Side-chain swaps in a nanobody designed against a bacterial recombinase

The target, a bacterial recombinase or one domain of it: MMPYEEFEKRSEEIRAENKVLLEGFEKWLLATGLKEKTIKKHVQNVDFYINDYLLYDDCTHAKDGVPLLNGFFNWFFPRKAMWSSKASTKETVASLKKFYKCLAEAGIVGAADYQFLLSEIKHEMPEWLENYSDECRW

The starting nanobody, numbered sequentially rather than by an antibody scheme: QVQLQESGGGLVQPGGSLRLSCAASGSSISLATVGWYRQAPGKQREPVAISFSSGLTDYAEPVKGRFTISRDNAQNKVYLQMNSLKPEDTAVYYCWLRGSGPGGVSWGQGTQVTVSS

Predicted complex (target, then binder):
Amino acid sequence: MMPYEEFEKRSEEIRAENKVLLEGFEKWLLATGLKEKTIKKHVQNVDFYINDYLLYDDCTHAKDGVPLLNGFFNWFFPRKAMWSSKASTKETVASLKKFYKCLAEAGIVGAADYQFLLSEIKHEMPEWLENYSDECRW
Amino acid sequence: QVQLQESGGGLVQPGGSLRLSCAASGSSISLATVGWYRQAPGKQREPVAISFSSGLTDYAEPVKGRFTISRDNAQNKVYLQMNSLKPEDTAVYYCWLRGSGPGGVSWGQGTQVTVSS
Repeated sequence: MMPYEEFEKRSEEIRAENKVLLEGFEKWLLATGLKEKTIKKHVQNVDFYINDYLLYDDCTHAKDGVPLLNGFFNWFFPRKAMWSSKASTKETVASLKKFYKCLAEAGIVGAADYQFLLSEIKHEMPEWLENYSDECRW
Repeated sequence: QVQLQESGGGLVQPGGSLRLSCAASGSSISLATVGWYRQAPGKQREPVAISFSSGLTDYAEPVKGRFTISRDNAQNKVYLQMNSLKPEDTAVYYCWLRGSGPGGVSWGQGTQVTVSS
């Protein structure tokens, strides 16, 4: 059994699952009355989290991504996203809160998952923002 | 590699207590975020308790006031004290650990808790 080929197959299966989740998230956002440009940004932010991050070295399903926020915002985002900043961190946090609320309403994650997402943001976000000290930015 | 081994599960009557234990090896828990998830038959896995490295804790609403997460950094162990157990607490309980770095989450194999008269 070749672990590499199995990893790629599982990752492609999860990418297909994520495509369905993102389509559902887009429709959920439309129902809230947000404008198309704002919706596209939220979907892009969540896409980066669930596909680029959660599948970077592992085969992690989006529904299992709640305990992994710190690794993303403290390490992955500052190092892998050329657009990372205090502002884009705050925007991506907002997108992830909406996404996991959407998943909770759909029954894909539980109410406790959403509660713990909010708890992680509350307790760890100050550290995430410290990655972008107030130096000159041009 | 971080390895986690749960113990302390079993059969208990409603109103009883159990203390779950999770022994960690391959990494220190002192700088880690640790926690417990559970999965009941036919349901999705859900978080139960979290302990941040800062010492702050949080609990799922159904277990607040009944469950207490704690850690022993010297022995590299995490505990879940479960009091006033109810049949709806019946589940496989998993400990988990997230280090301070970019790595993922390590999961234990789980320990069964059954609350039944």

All structures and effects on binding described here are computed, and none has been tested by experiment.

The first variant swaps F to W at position 52, in the binder's CDR2, where phenylalanine rests against the target's E120, H123 and E124. The swap is predicted to be very harmful. No reliable binding pose emerges, perhaps because the larger ring cannot fit against this helix.

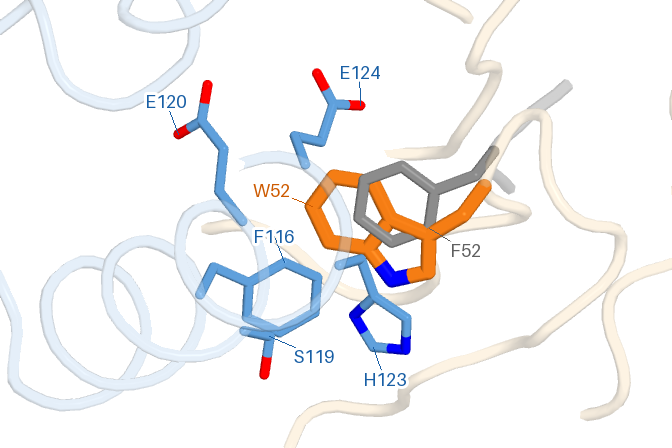
F to W at position 52 near target F116, S119, E120, H123 and E124, with the old side chain gray, the new one orange and target residues blue. These views use one predicted model apiece and draw its polar contacts as dashes; the text counts only contacts that most of the models share.

The next variant changes CDR3 with W to F at position 96 and G to S at position 101. The tryptophan contacts target P67, while the glycine grazes G71. The pair is a predicted loss. F96 only brushes target F116 and S101 makes no lasting contact. Losing the ring against P67 may matter, though either swap could be responsible.

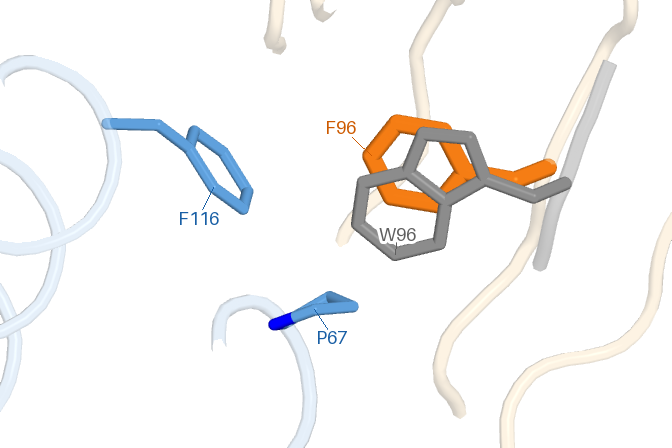
W to F at position 96, with target P67 and F116.

L to D at position 31, in CDR1, comes with G to K at position 103, in CDR3. Neither original residue touches the target consistently. This variant is expected to be a stronger binder and becomes the running best. D31 makes no steady contact, but K103 lies against target Y53, L54 and L68 and forms hydrogen bonds with Y53 and with the backbone of L54, Y56 and D58. Binder V105 loses its contact with target P67. Lysine plausibly suits this site because its hydrocarbon stem covers nonpolar groups while its amine reaches backbone carbonyls, although the pairing leaves the credit uncertain.

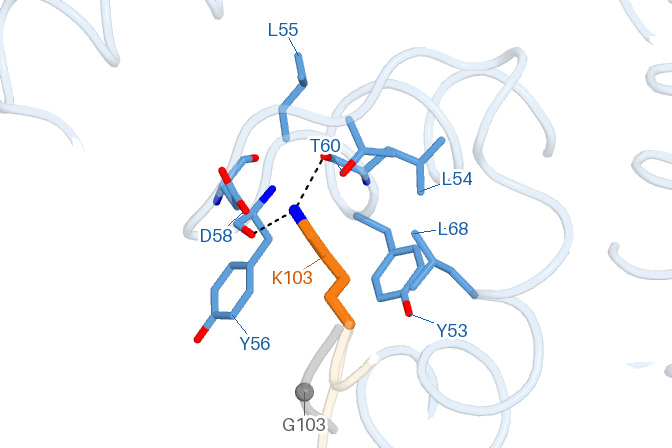
G to K at position 103, with target Y53, L54, Y56, D58 and L68.

In CDR1, T to N at position 33 replaces a residue that just reaches target E124. A large loss is predicted. Asparagine touches E124 just as lightly, binder F52 adds target S119, and K103 loses its hydrogen bond to target D58. These small changes do not explain so large an effect.

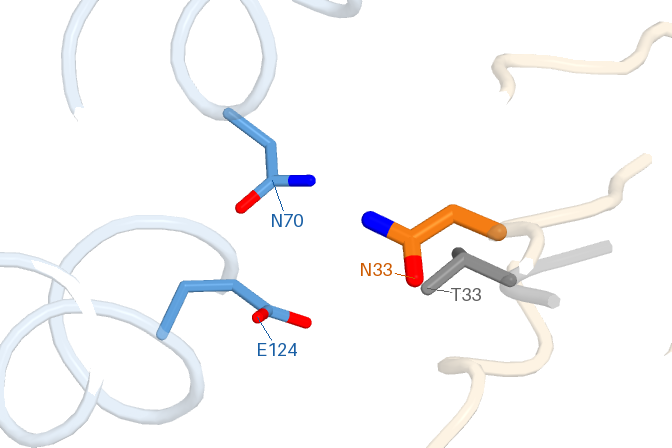
T to N at position 33, with target N70 and E124.

V to T at position 105 alters a CDR3 residue seated on target L68. The swap is predicted to be deleterious. Threonine merely skims P67 and L68, and the bond from K103 to target D58 is lost. The two side chains are similar in shape, so the likely cost is a hydroxyl on a nonpolar patch.

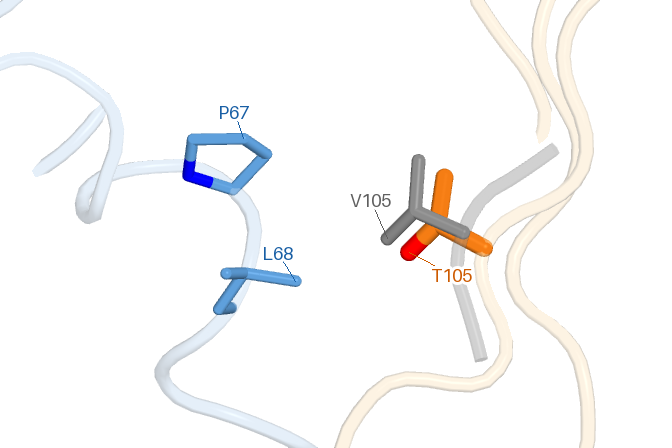
V to T at position 105, with target P67 and L68.

Another variant combines Y to F at position 59, whose backbone hydrogen-bonds to target Q115, with P to Y at position 102, which rests on target W75. Together they are predicted to be neutral and are not kept. F59 retains the bond, which needs no side-chain hydroxyl. Y102 spreads across target Y53, Y56, W75 and F76, while K103 lets go of target D58. Wider aromatic contact thus brings no net advantage in this pair.

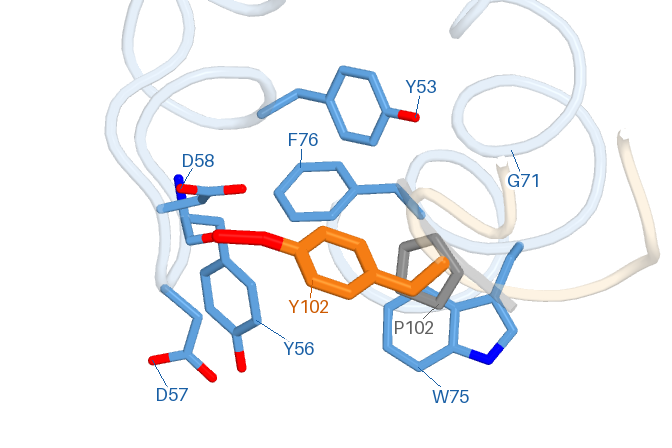
P to Y at position 102, with target Y53, Y56, W75 and F76.

P to A at position 102 and K to P at position 103 replace both the proline on target W75 and the lysine bonded to the target backbone. The combination is predicted to be harmless but no improvement, and the running best stands. A102 hardly reaches the target, but P103 settles on G71 and W75, and binder Y37 and V105 pick up target P67. These new nonpolar contacts may offset the lost hydrogen bonds.

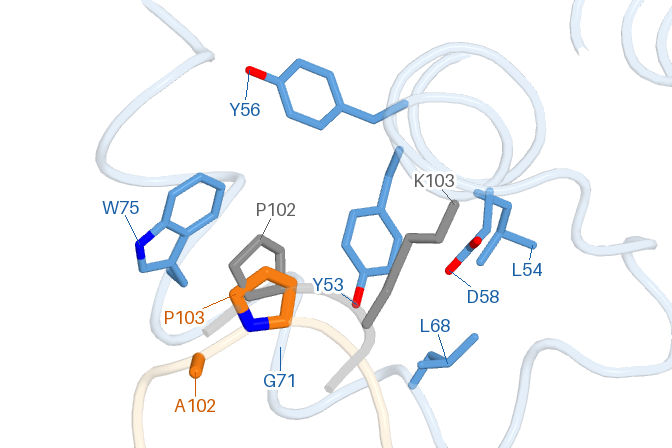
K to P at position 103 and P to A at position 102, with target Y53, L54, L68, G71 and W75.

D to W at binder position 58, in CDR2, replaces an aspartate that touches and hydrogen-bonds to target S119. The result is a predicted gain, and this variant is the new running best. Tryptophan covers target A112, Q115, F116 and S119, and binder F52 now reaches F116 too. Burying this helix face apparently outweighs the loss of the S119 bond, the hydrogen bonds from Y59 to target Q115 and from K103 to target D58, and the contact of R98 with target N70.

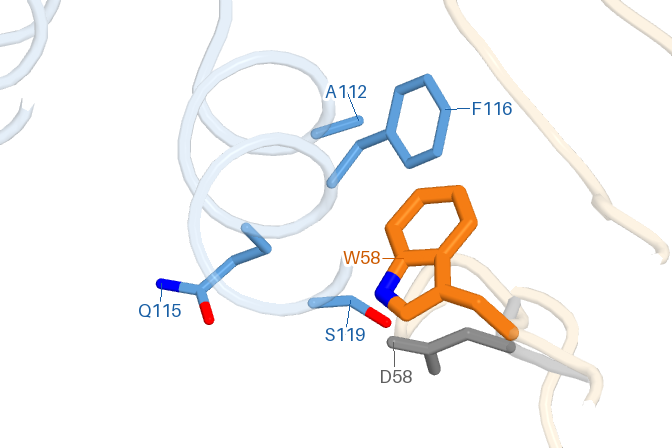
D to W at binder position 58, with target A112, Q115, F116 and S119.

G to T at position 104 changes a CDR3 residue with no stable target contact. The swap is predicted to be helpful and joins the running best. Threonine also stays clear of the target, so contacts offer no explanation. It may restrict the flexibility of the loop beside K103.

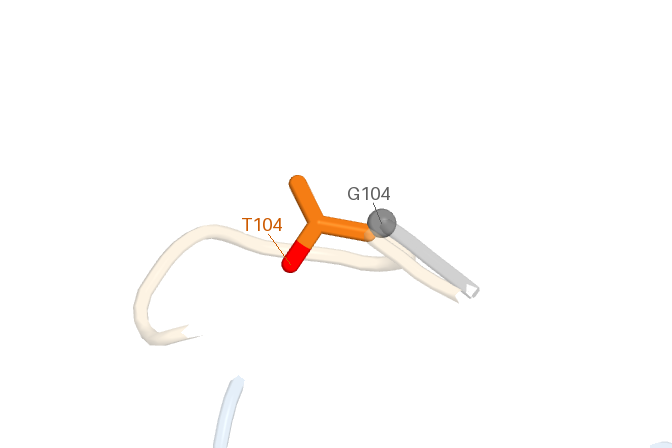
G to T at position 104, with no target residue near enough to draw.

F to V at position 52 replaces a ring that now spans target F116, S119, E120, H123 and E124. This variant is expected to be a much weaker binder. The pose shifts, leaving valine against target N70. Binder P47 loses target F116, R98 loses its salt bridge to E124, and K103 loses a hydrogen bond to Y53. Valine is probably too small to hold the binder in place along the helix.

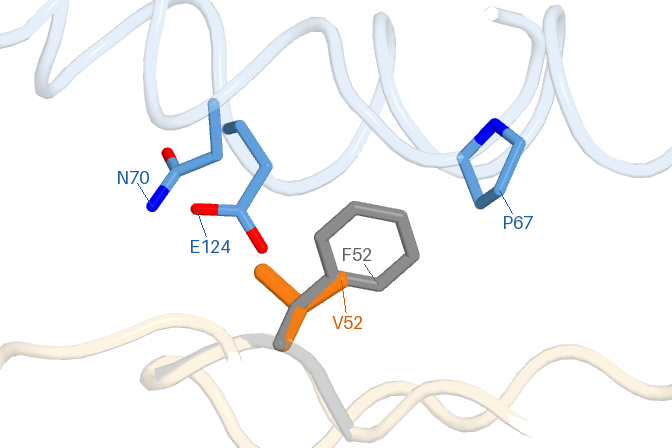
F to V at position 52, with the old binder overlaid on the new pose and target P67, N70 and E124 shown.

A to G at position 32, a CDR1 site without steady contact, accompanies K to A at position 103. In the running best, the lysine bonds to the backbone of target Y53, L54, Y56 and D58 and lies against Y53, L54 and L68. The pair is predicted to be strongly deleterious. G32 stays off the target and A103 touches only Y53. Losing the lysine's contacts without replacement is a plausible cause, but glycine may also loosen CDR1.

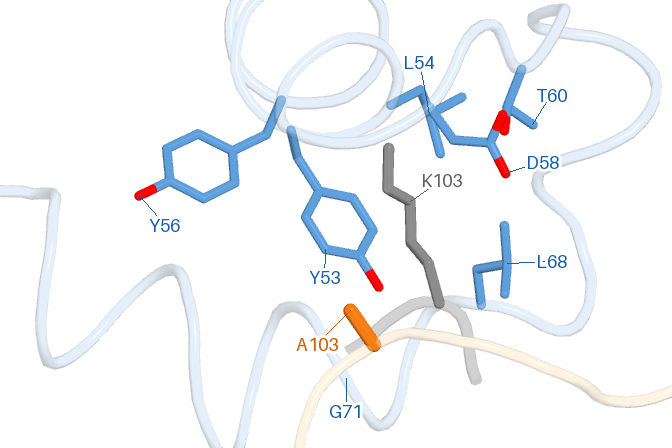
K to A at position 103, with target Y53, L54, Y56, D58 and L68.

W to D at binder position 58 replaces the ring on target A112, Q115, F116 and S119, while G to S at position 99 alters a CDR3 residue with no persistent contact. The predicted loss is large. Aspartate regains its S119 bond but covers only that residue, and S99 adds no contact. Binder F52 loses target F116 and K103 loses its packing against L54, although V105 gains L68. This fits the earlier preference for tryptophan, but the serine may share the blame.

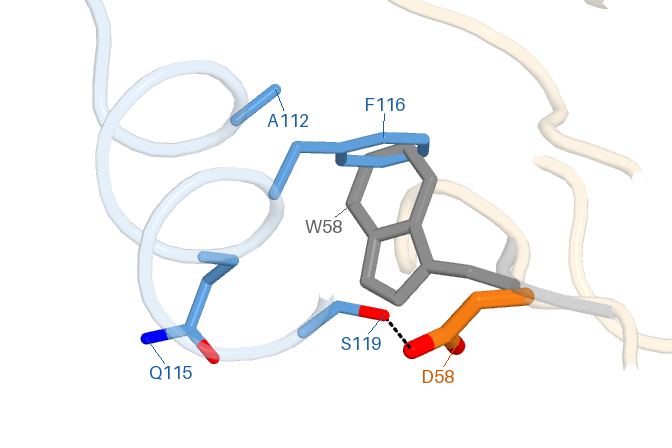
W to D at binder position 58, with target A112, Q115, F116 and S119.

T to R at position 33 is paired with F to L at position 52. The threonine grazes target E124, and the phenylalanine lies along the helix from F116 to E124. These swaps are predicted to be very harmful. In a different pose, R33 forms salt bridges with target E120 and E124 and bonds to the P67 backbone, while L52 touches only F116. The new charge pairs seem not to compensate for the missing ring, and R33 might itself compete with binder R98 for those partners.

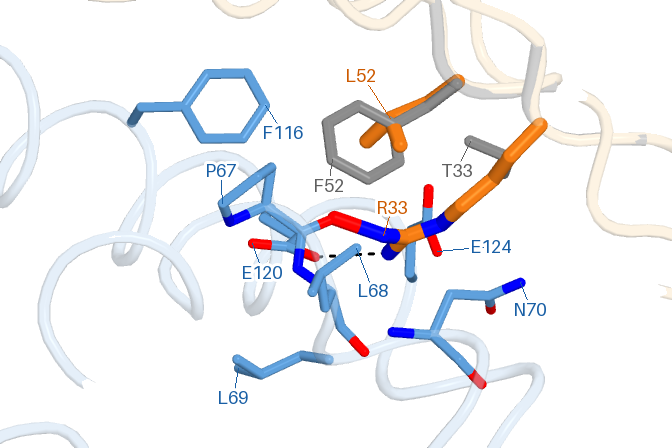
F to L at position 52 and T to R at position 33, with the old binder overlaid on the new pose and target P67, F116, E120 and E124 shown.

W to Y at position 96 and P to S at position 102 replace residues that contact target P67 and F116, and target W75, respectively. A far weaker binder is expected. The modeled complex has no dependable pose. Both variants lacking W96 fare worse, suggesting that its broad ring matters, though each carries a second swap.

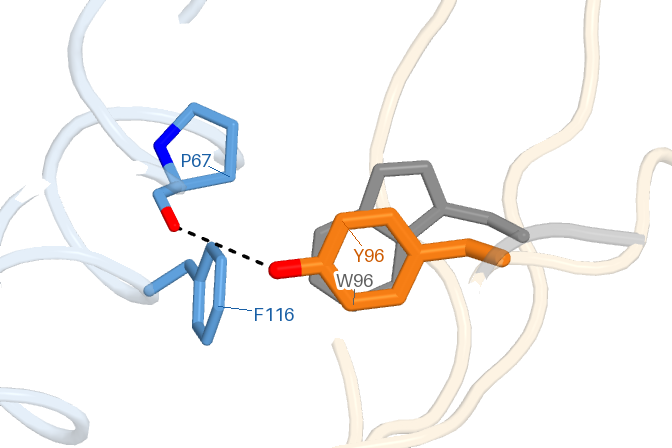
W to Y at position 96, with target P67 and F116.

K to G at position 103 is made alone, replacing the side chain that bonds to the target backbone and lies against Y53, L54 and L68. The outcome is a large predicted loss. Glycine only brushes target Y53 and D58. Because binder D31 is still present, this supports lysine as the main source of their joint gain.

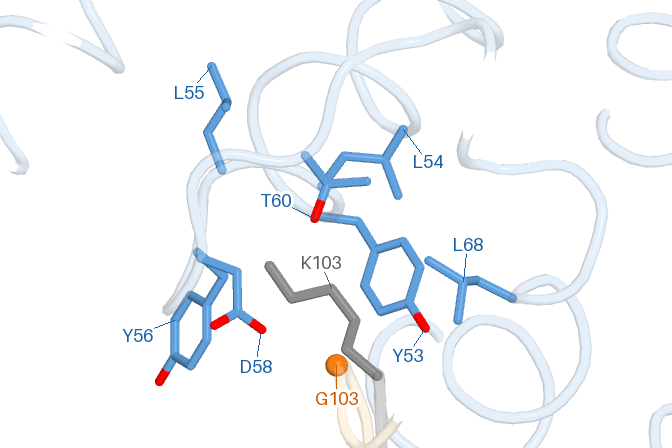
K to G at position 103, with target Y53, L54, Y56, D58 and L68.

The overall best design carries L to D at position 31, D to W at position 58, G to K at position 103 and G to T at position 104. It is predicted to bind much better than the start, with a confidently modeled interface.

Its sequence is: QVQLQESGGGLVQPGGSLRLSCAASGSSISDATVGWYRQAPGKQREPVAISFSSGLTWYAEPVKGRFTISRDNAQNKVYLQMNSLKPEDTAVYYCWLRGSGPKTVSWGQGTQVTVSS

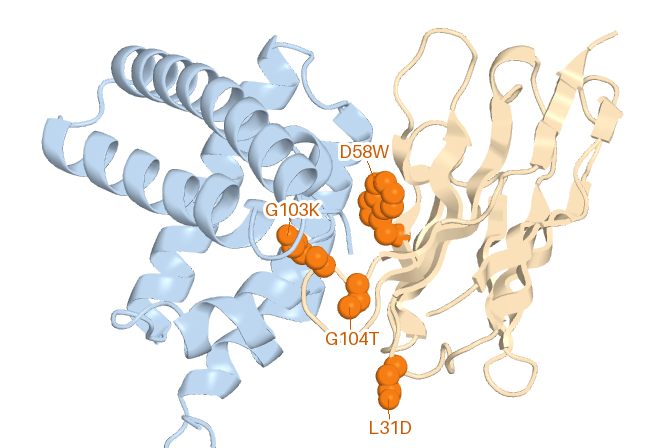
The final complex, with the target pale blue, the binder pale orange and side chains that differ from the start as orange spheres.

The predictions favor aromatic cover of the target helix around F116, with phenylalanine at binder position 52 and tryptophan at 58, and probably tryptophan at 96 to span target P67 and F116. They favor lysine at 103 for the target backbone from Y53 to D58, although proline is tolerated there alongside alanine at 102. Threonine at 104 is preferred to glycine despite making no steady contact. Binder R98 pairs with target E120 and E124, and Q44, P47, I50 and L56 add further contacts, but none of these is varied. Position 102, on target W75, shows some latitude. The changes to avoid are a larger ring or an aliphatic side chain at 52, glycine and probably alanine at 103, a polar threonine at 105, and asparagine at 33.